# Fitting a minibinder to a DUF2255 family protein

How does a small helical protein grip a surface where aromatic rings lie among charged side chains? This site on a DUF2255 family protein offers nonpolar patches to cover, but any polar group buried along the way gives up water and needs a new partner.

Target sequence: MSDVGGGSSGRTRWTGPELGAFQAAFSLHLTAGASGPDAPEVEIGMVVSGGEVYVRAQRGIASQWYRASKRHGSGRVRLGDVSFDVLLSDAAPSALPAIDDAYRRKYGGLASFGPGARAATLRLDPRRPAGAI

Starting binder: MLDFTGLSKEEKKEVIEKAIKDLRNGASEDDVYFVLLSVLASAKDQEEFFEIASEIVKVLEKELEGDPELLYEFSFKMNGLEFREMVARFGNE

Folding the sequences together gives this model.
Amino acid sequence: MSDVGGGSSGRTRWTGPELGAFQAAFSLHLTAGASGPDAPEVEIGMVVSGGEVYVRAQRGIASQWYRASKRHGSGRVRLGDVSFDVLLSDAAPSALPAIDDAYRRKYGGLASFGPGARAATLRLDPRRPAGAI
Amino acid sequence: MLDFTGLSKEEKKEVIEKAIKDLRNGASEDDVYFVLLSVLASAKDQEEFFEIASEIVKVLEKELEGDPELLYEFSFKMNGLEFREMVARFGNE
């Protein structure tokens, strides 16, 4: 660790109002990668847990959108009329039990998702334009 | 919805295979979505639902490997339709 840069340790977080919107919405629409206006969207569920937003591939790591998300590491999320550029990264293993509970509360029991869905859990982080407030 | 509840698991797999081969051969995407959703709706329980969903993914990748743009677009929309069906059938407490 040769450089102690304060800015590099401060990833962008969702605001309280944004977390509230993700909590309240039934689903979001994700486009993996930096894609043009005709890029396909996938409708998926999401949960808020511990101040973070997570998505999970119901069919596990074989899911096309999950594999595309891992390949690109970034994407775009549409929540109603609002869109966010996002970074997509693996959920920390320590967060998975709380994420499981959040999915159960929002979408029903764990049986609502196929085997291996837990392994296909990603955290969404906002990617803000430079200089945006 | 088409009624596939009387079909065996193997017969349901054959319906999936035919529908996706039809998609590959230029059938209407909406007609193919309708058939595949009808197979999902025929599942007797959550276990069978996820077996059908897994089979759909497997056959899509196999039959559409030569058309990655169609595979990508169809798979994205199909996932959303499956998500809504799953929650409608199994998502309540």

Every structure here is modelled, and every verdict on binding is a prediction drawn from those models, not a measurement.

The binder meets the target mainly through helices 3 and 4. All mutations are in the binder, and target residues are always identified as such. Each mutant is compared with the template, the best design so far.

## 1. A53Q and V57A

Q: Are A53Q and V57A, in helix 3, predicted to help or hurt?

A: They help, and both enter the template. Ala57 still rests against target Arg59, Gln53 only grazes target Gln58 and Arg59, and Phe50 gains target Pro115, although Asn79 leaves target Val42. A smaller residue beside the arginine may let the helix settle, but neither mutation can be credited alone.

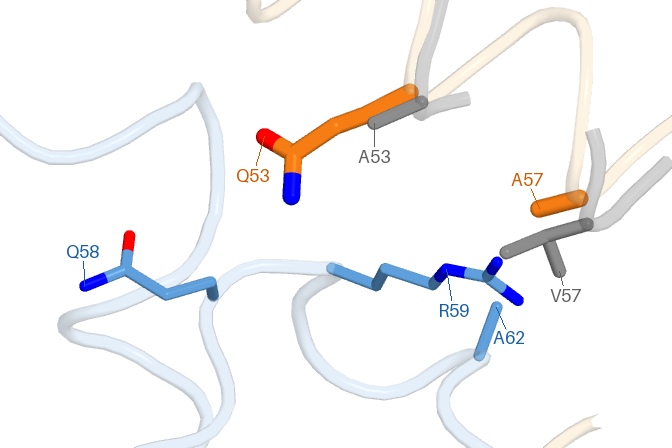
V57A and A53Q, with old side chains in gray, new ones in orange, and target Gln58, Arg59 and Ala62 in blue. The close-ups each come from a single predicted structure, whose polar contacts are dashed; a bond that most other predictions lack is treated as absent in the text.

## 2. N79Y and E82W

Q: With N79Y and E82W in helix 4, is the mutant predicted to bind more or less avidly?

A: Far less avidly, and no reliable pose emerges. In the template, Asn79 hydrogen-bonds to target Arg59 and Glu82 forms a salt bridge with it. Bulky aromatics probably serve that positive charge poorly.

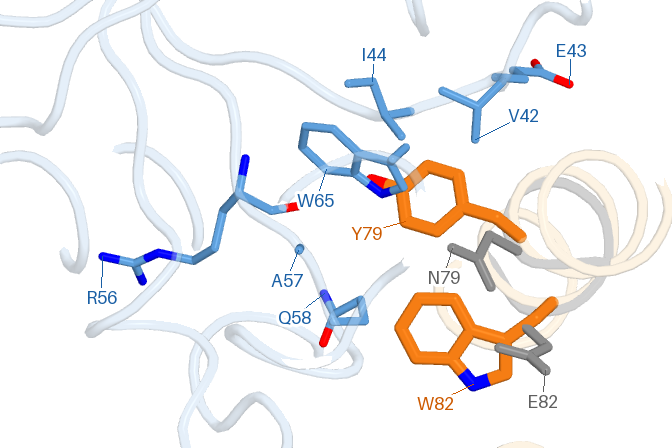
N79Y and E82W laid onto the template's pose, with target Val42, Glu43, Ile44, Arg56, Ala57, Gln58 and Trp65.

## 3. Y72D

Q: Should we consider Y72D, in helix 4, a downgrade?

A: Yes, a large one in predicted binding. Tyr72 lies against target Pro40 and Ala68, whereas Asp72 merely brushes target Gln64. Asn79 also loses its hydrogen bond to target Arg59. A short carboxylate seems unable to replace a ring on this nonpolar patch.

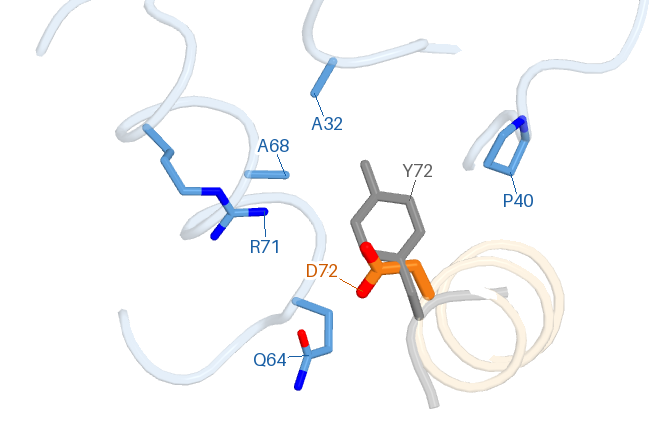
Y72D with target Ala32, Pro40, Gln64, Ala68 and Arg71.

## 4. S75H

Q: Might the S75H mutant, altered in helix 4, bind more poorly?

A: Yes, poorer binding is expected. His75 keeps serine's contact with target Gln64 and adds a hydrogen bond to target Arg59, while Asn79 gains one to the backbone of target Glu43. However, Glu61 loses its salt bridge to target Arg67, and Phe50 and Ala57 lose packing. The larger ring may gain its bond at helix 3's expense.

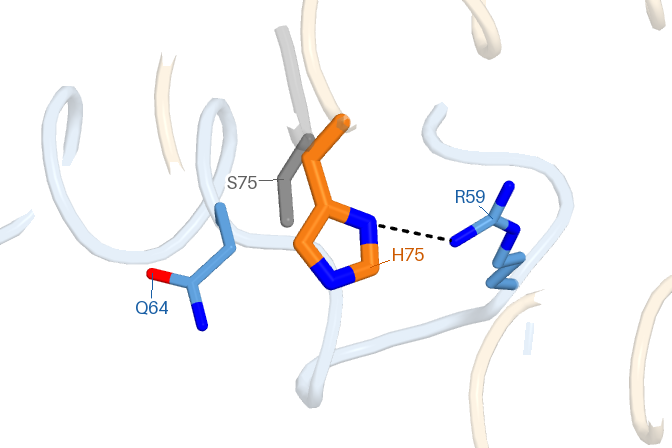
S75H with target Arg59 and Gln64.

## 5. A57L

Q: What is your verdict on A57L: a help, a hindrance, or neither?

A: A predicted hindrance. Leucine meets target Arg59 as alanine does, but Asn79 trades its hydrogen bond to that arginine for contact with target Val42. Extra bulk may disturb the arginine, which would also fit the first mutant's result.

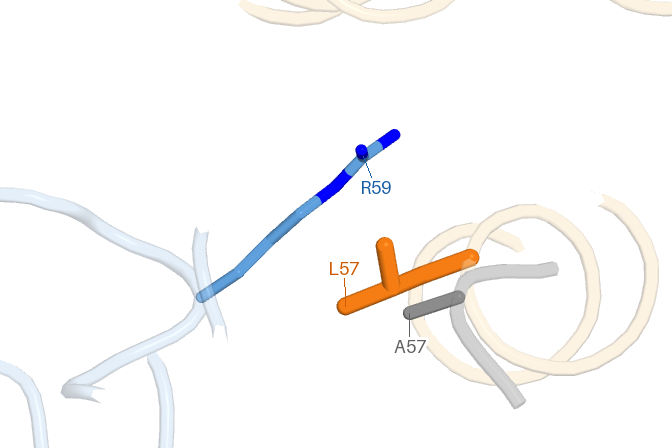
A57L beside target Arg59.

## 6. E73D and R84A

Q: Do E73D and R84A, in helix 4, help or hurt predicted binding?

A: They hurt badly, leaving the binder's placement uncertain. Glu73 only skims target Pro40, but Arg84 lies along target Glu43 and forms a salt bridge with it. Losing that charge pair is the likelier cause, though the mutations are not tested apart.

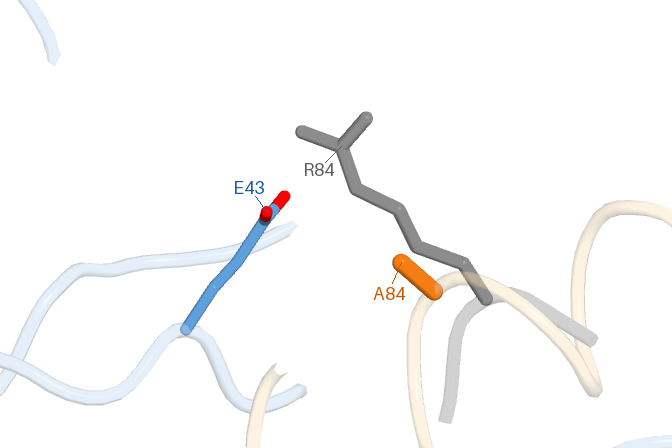
R84A beside target Glu43.

## 7. Q46E and F83I

Q: Would you expect more or less avid binding from Q46E in helix 3 with F83I in helix 4?

A: Much less avid binding is predicted, with no dependable pose. Gln46 hardly reaches the target, while Phe83 nestles among target Phe26, Ile44, Gly45 and Tyr107. Branched isoleucine probably cannot fill a space suited to a flat ring, although the new charge at position 46 may contribute.

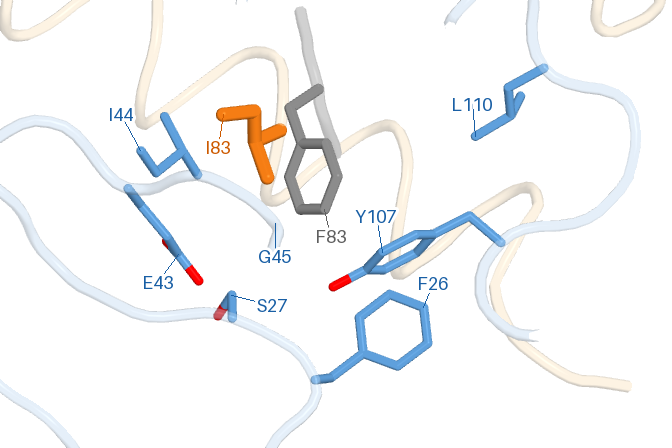
F83I with target Phe26, Ser27, Glu43, Ile44, Gly45, Tyr107 and Leu110.

## 8. F76Y and G91N

Q: Is F76Y in helix 4, with G91N in the following loop, a downgrade?

A: Yes, a severe predicted downgrade, and the complex cannot be modelled with confidence. Phe76 contacts target Pro40, Glu41, Val42, Gln64 and Trp65, while Gly91 grazes target Tyr107 and Gly108. There may be no room for an added hydroxyl, or the loop may need glycine's flexibility.

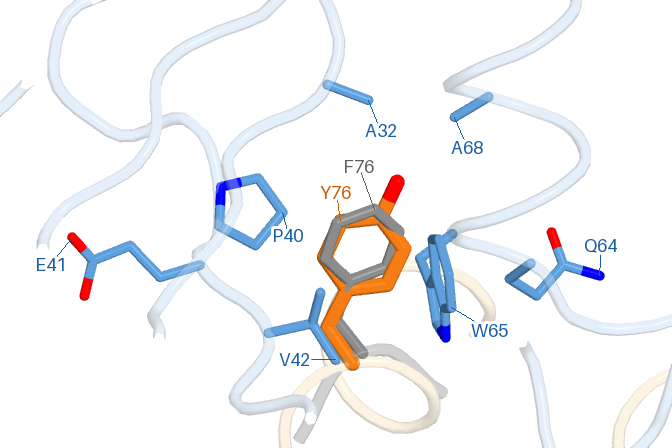
F76Y with target Ala32, Pro40, Glu41, Val42, Gln64, Trp65 and Ala68.

## 9. F76N

Q: Might the F76N mutant be expected to bind more poorly?

A: No, it is predicted to bind far better, and F76N joins the template. Asn76 retains only target Glu41 and Val42 from the ring's contacts. Meanwhile, Tyr72 gains target Gln64, and Asn79 reaches target Val42 and switches its hydrogen bond from target Arg59 to the backbone of target Glu43. Phe50 and Phe83 give up some packing. The smaller, polar residue plausibly lets helix 4 sit better against the target's strand: a side chain can touch a great deal and still be in the way.

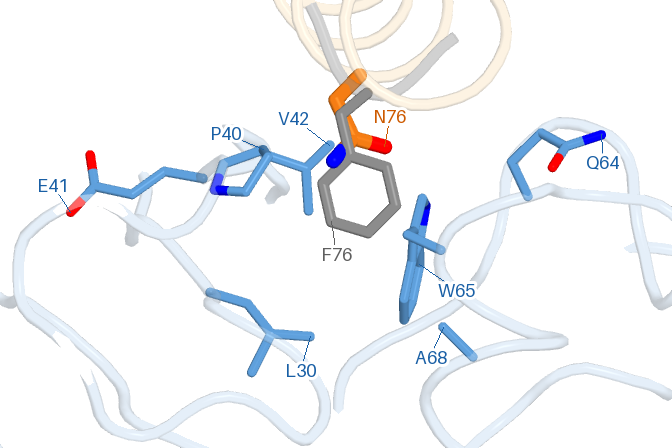
F76N with target Leu30, Pro40, Glu41, Val42, Gln64, Trp65 and Ala68.

## 10. F50I and N76I

Q: Are F50I and N76I together a help, a hindrance, or neither?

A: A major hindrance to predicted binding. Phe50, in helix 3, covers target Ser112, Phe113 and Gly114, but Ile50 makes no lasting contact. Ile76 adds target Pro40 and Trp65, yet Asn79 loses its hold on the target's strand. Both the uncovered loop and renewed bulk at position 76 could be responsible.

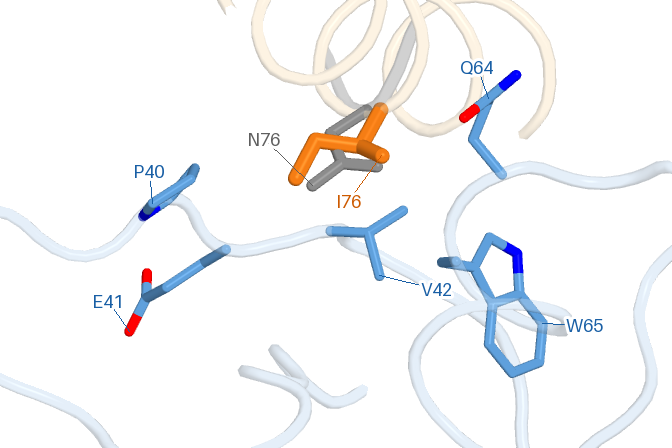
N76I with target Pro40, Glu41, Val42, Gln64 and Trp65.

## 11. E73V

Q: Does E73V help or hurt?

A: It is predicted to hurt. Valine presses against target Pro40, which glutamate only skims, but Asn76 loses target Glu41 and Asn79 loses its bond to the backbone of target Glu43. The new nonpolar contact may shift the helix off its better seat.

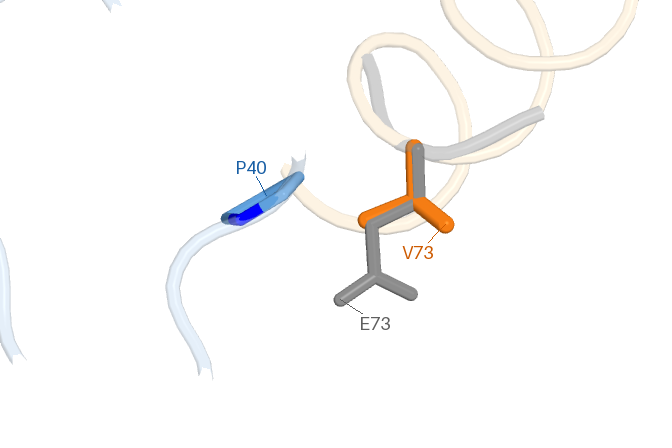
E73V beside target Pro40.

## 12. E93Q

Q: With E93Q at its C-terminus, does the mutant bind more or less avidly?

A: About equally avidly, by prediction, so the template stays. Glu93 has no persistent target contact, and Gln93 only brushes target Gly109. Val87 loses target Tyr107 at no evident cost. This peripheral charge appears to matter little.

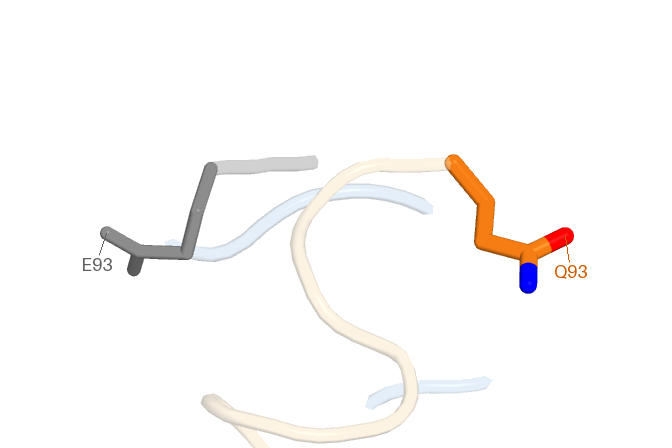
E93Q with the old binder laid onto the new pose and no target residue near enough to draw.

## 13. N76Y and F83A

Q: Should N76Y with F83A count as a downgrade?

A: Yes, a steep one is predicted, without a trustworthy pose. Alanine removes the ring that meets target Phe26, Gly45, Gln58 and Tyr107, while tyrosine adds bulk where Asn76 meets target Glu41 and Val42. A cavity, crowding or both could explain the result.

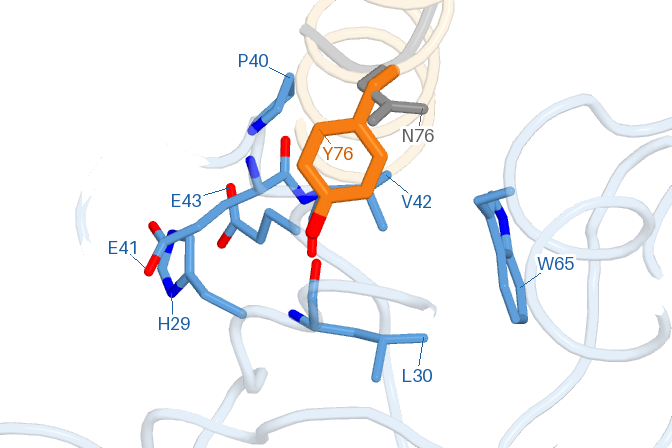
N76Y laid onto the template's pose, with target His29, Leu30, Pro40, Glu41, Val42, Glu43 and Trp65.

## 14. N76Y and N92T

Q: Might N76Y with the loop mutation N92T give poorer binding?

A: Yes, far poorer binding is expected. Position 92 makes no sustained contact in either form. Tyr76 touches the same target residues as the original phenylalanine, while Tyr72 loses target Gln64 and Val87 loses target Tyr107. Suspicion falls on the ring at position 76, though N92T is not ruled out.

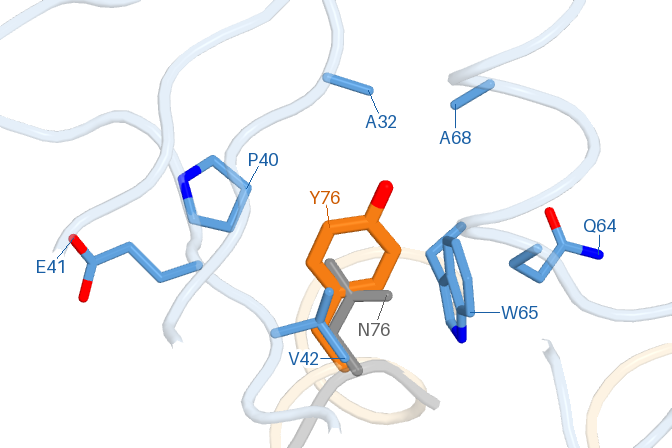
N76Y with target Ala32, Pro40, Glu41, Val42, Gln64, Trp65 and Ala68.

## 15. E61L and S75T

Q: How do you judge E61L in helix 3 with S75T in helix 4: help, hindrance, or neither?

A: A large predicted hindrance. Glu61 hydrogen-bonds to target Gln64 and pairs with target Arg67, and leucine can do neither. Thr75 scarcely reaches that glutamine, which serine rests against, and Leu71 loses it too. Disruption of this polar cluster is the probable cost.

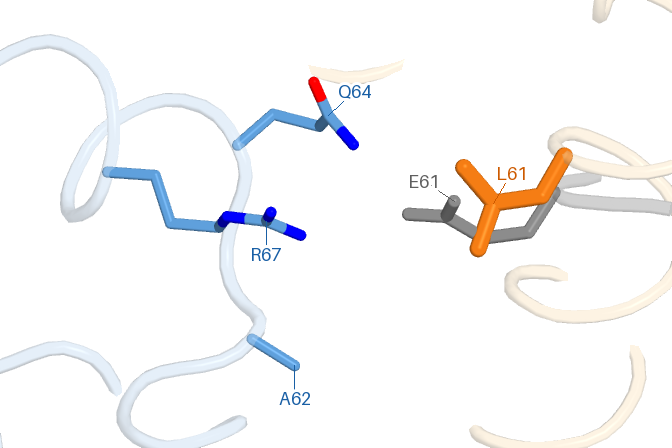
E61L with target Ala62, Gln64 and Arg67.

## 16. F83W and V87M

Q: Do F83W and V87M, in helix 4, help or hurt?

A: They hurt predicted binding. Trp83 keeps target Phe26, Gly45 and Tyr107 and exchanges target Gln58 for Ser27, while Met87 keeps valine's partners. However, Asn79 loses its bond to the target backbone and Arg84 loses target Phe26. The larger pair may nudge the helix outward.

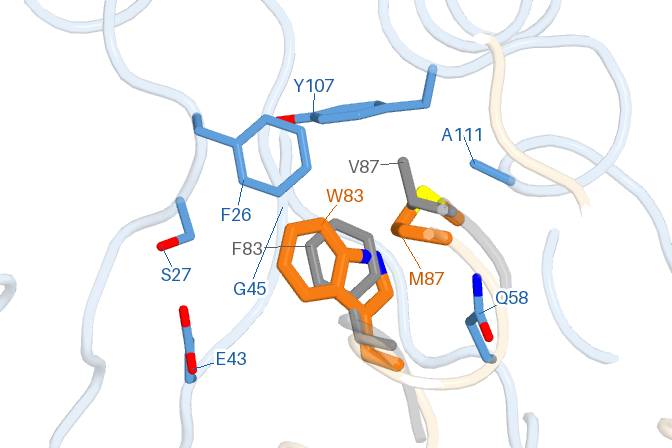
F83W and V87M with target Phe26, Ser27, Glu43, Gly45, Gln58, Tyr107 and Ala111.

## What this target wants

The best design is mutant 9, which carries A53Q, V57A and F76N. Its interface is modelled with confidence, and it is predicted to bind far better than the start.

Final binder: MLDFTGLSKEEKKEVIEKAIKDLRNGASEDDVYFVLLSVLASAKDQEEFFEIQSEIAKVLEKELEGDPELLYEFSNKMNGLEFREMVARFGNE

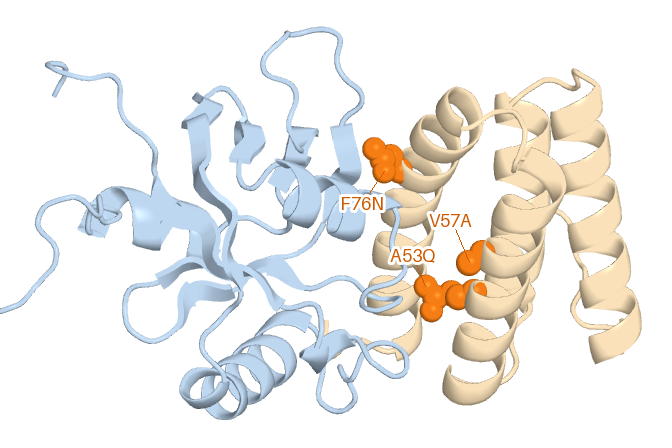
The final complex, with the target pale blue, the binder pale orange, and side chains that differ from the start as orange spheres.

The predictions favor aromatic cover for the nonpolar patches: Tyr72 on target Pro40 and Ala68, Phe83 against target Phe26 and Tyr107, and Phe50 on the loop around target Phe113. They also favor complementary charges: Glu61 for target Arg67, Glu82 for target Arg59, and Arg84 for target Glu43. Among these binder residues, only Tyr72 is tested alone, so the others rest on contacts and paired mutations.

Between these anchors, compact side chains fare best: alanine at 57, serine at 75 and, above all, asparagine at 76, with Asn79 reaching the target's backbone. The predictions argue against stripping the rings or salt bridges, placing valine at 73, and adding bulk at 57, 75 or 76. An added contact is worth judging by what it costs the neighboring residues.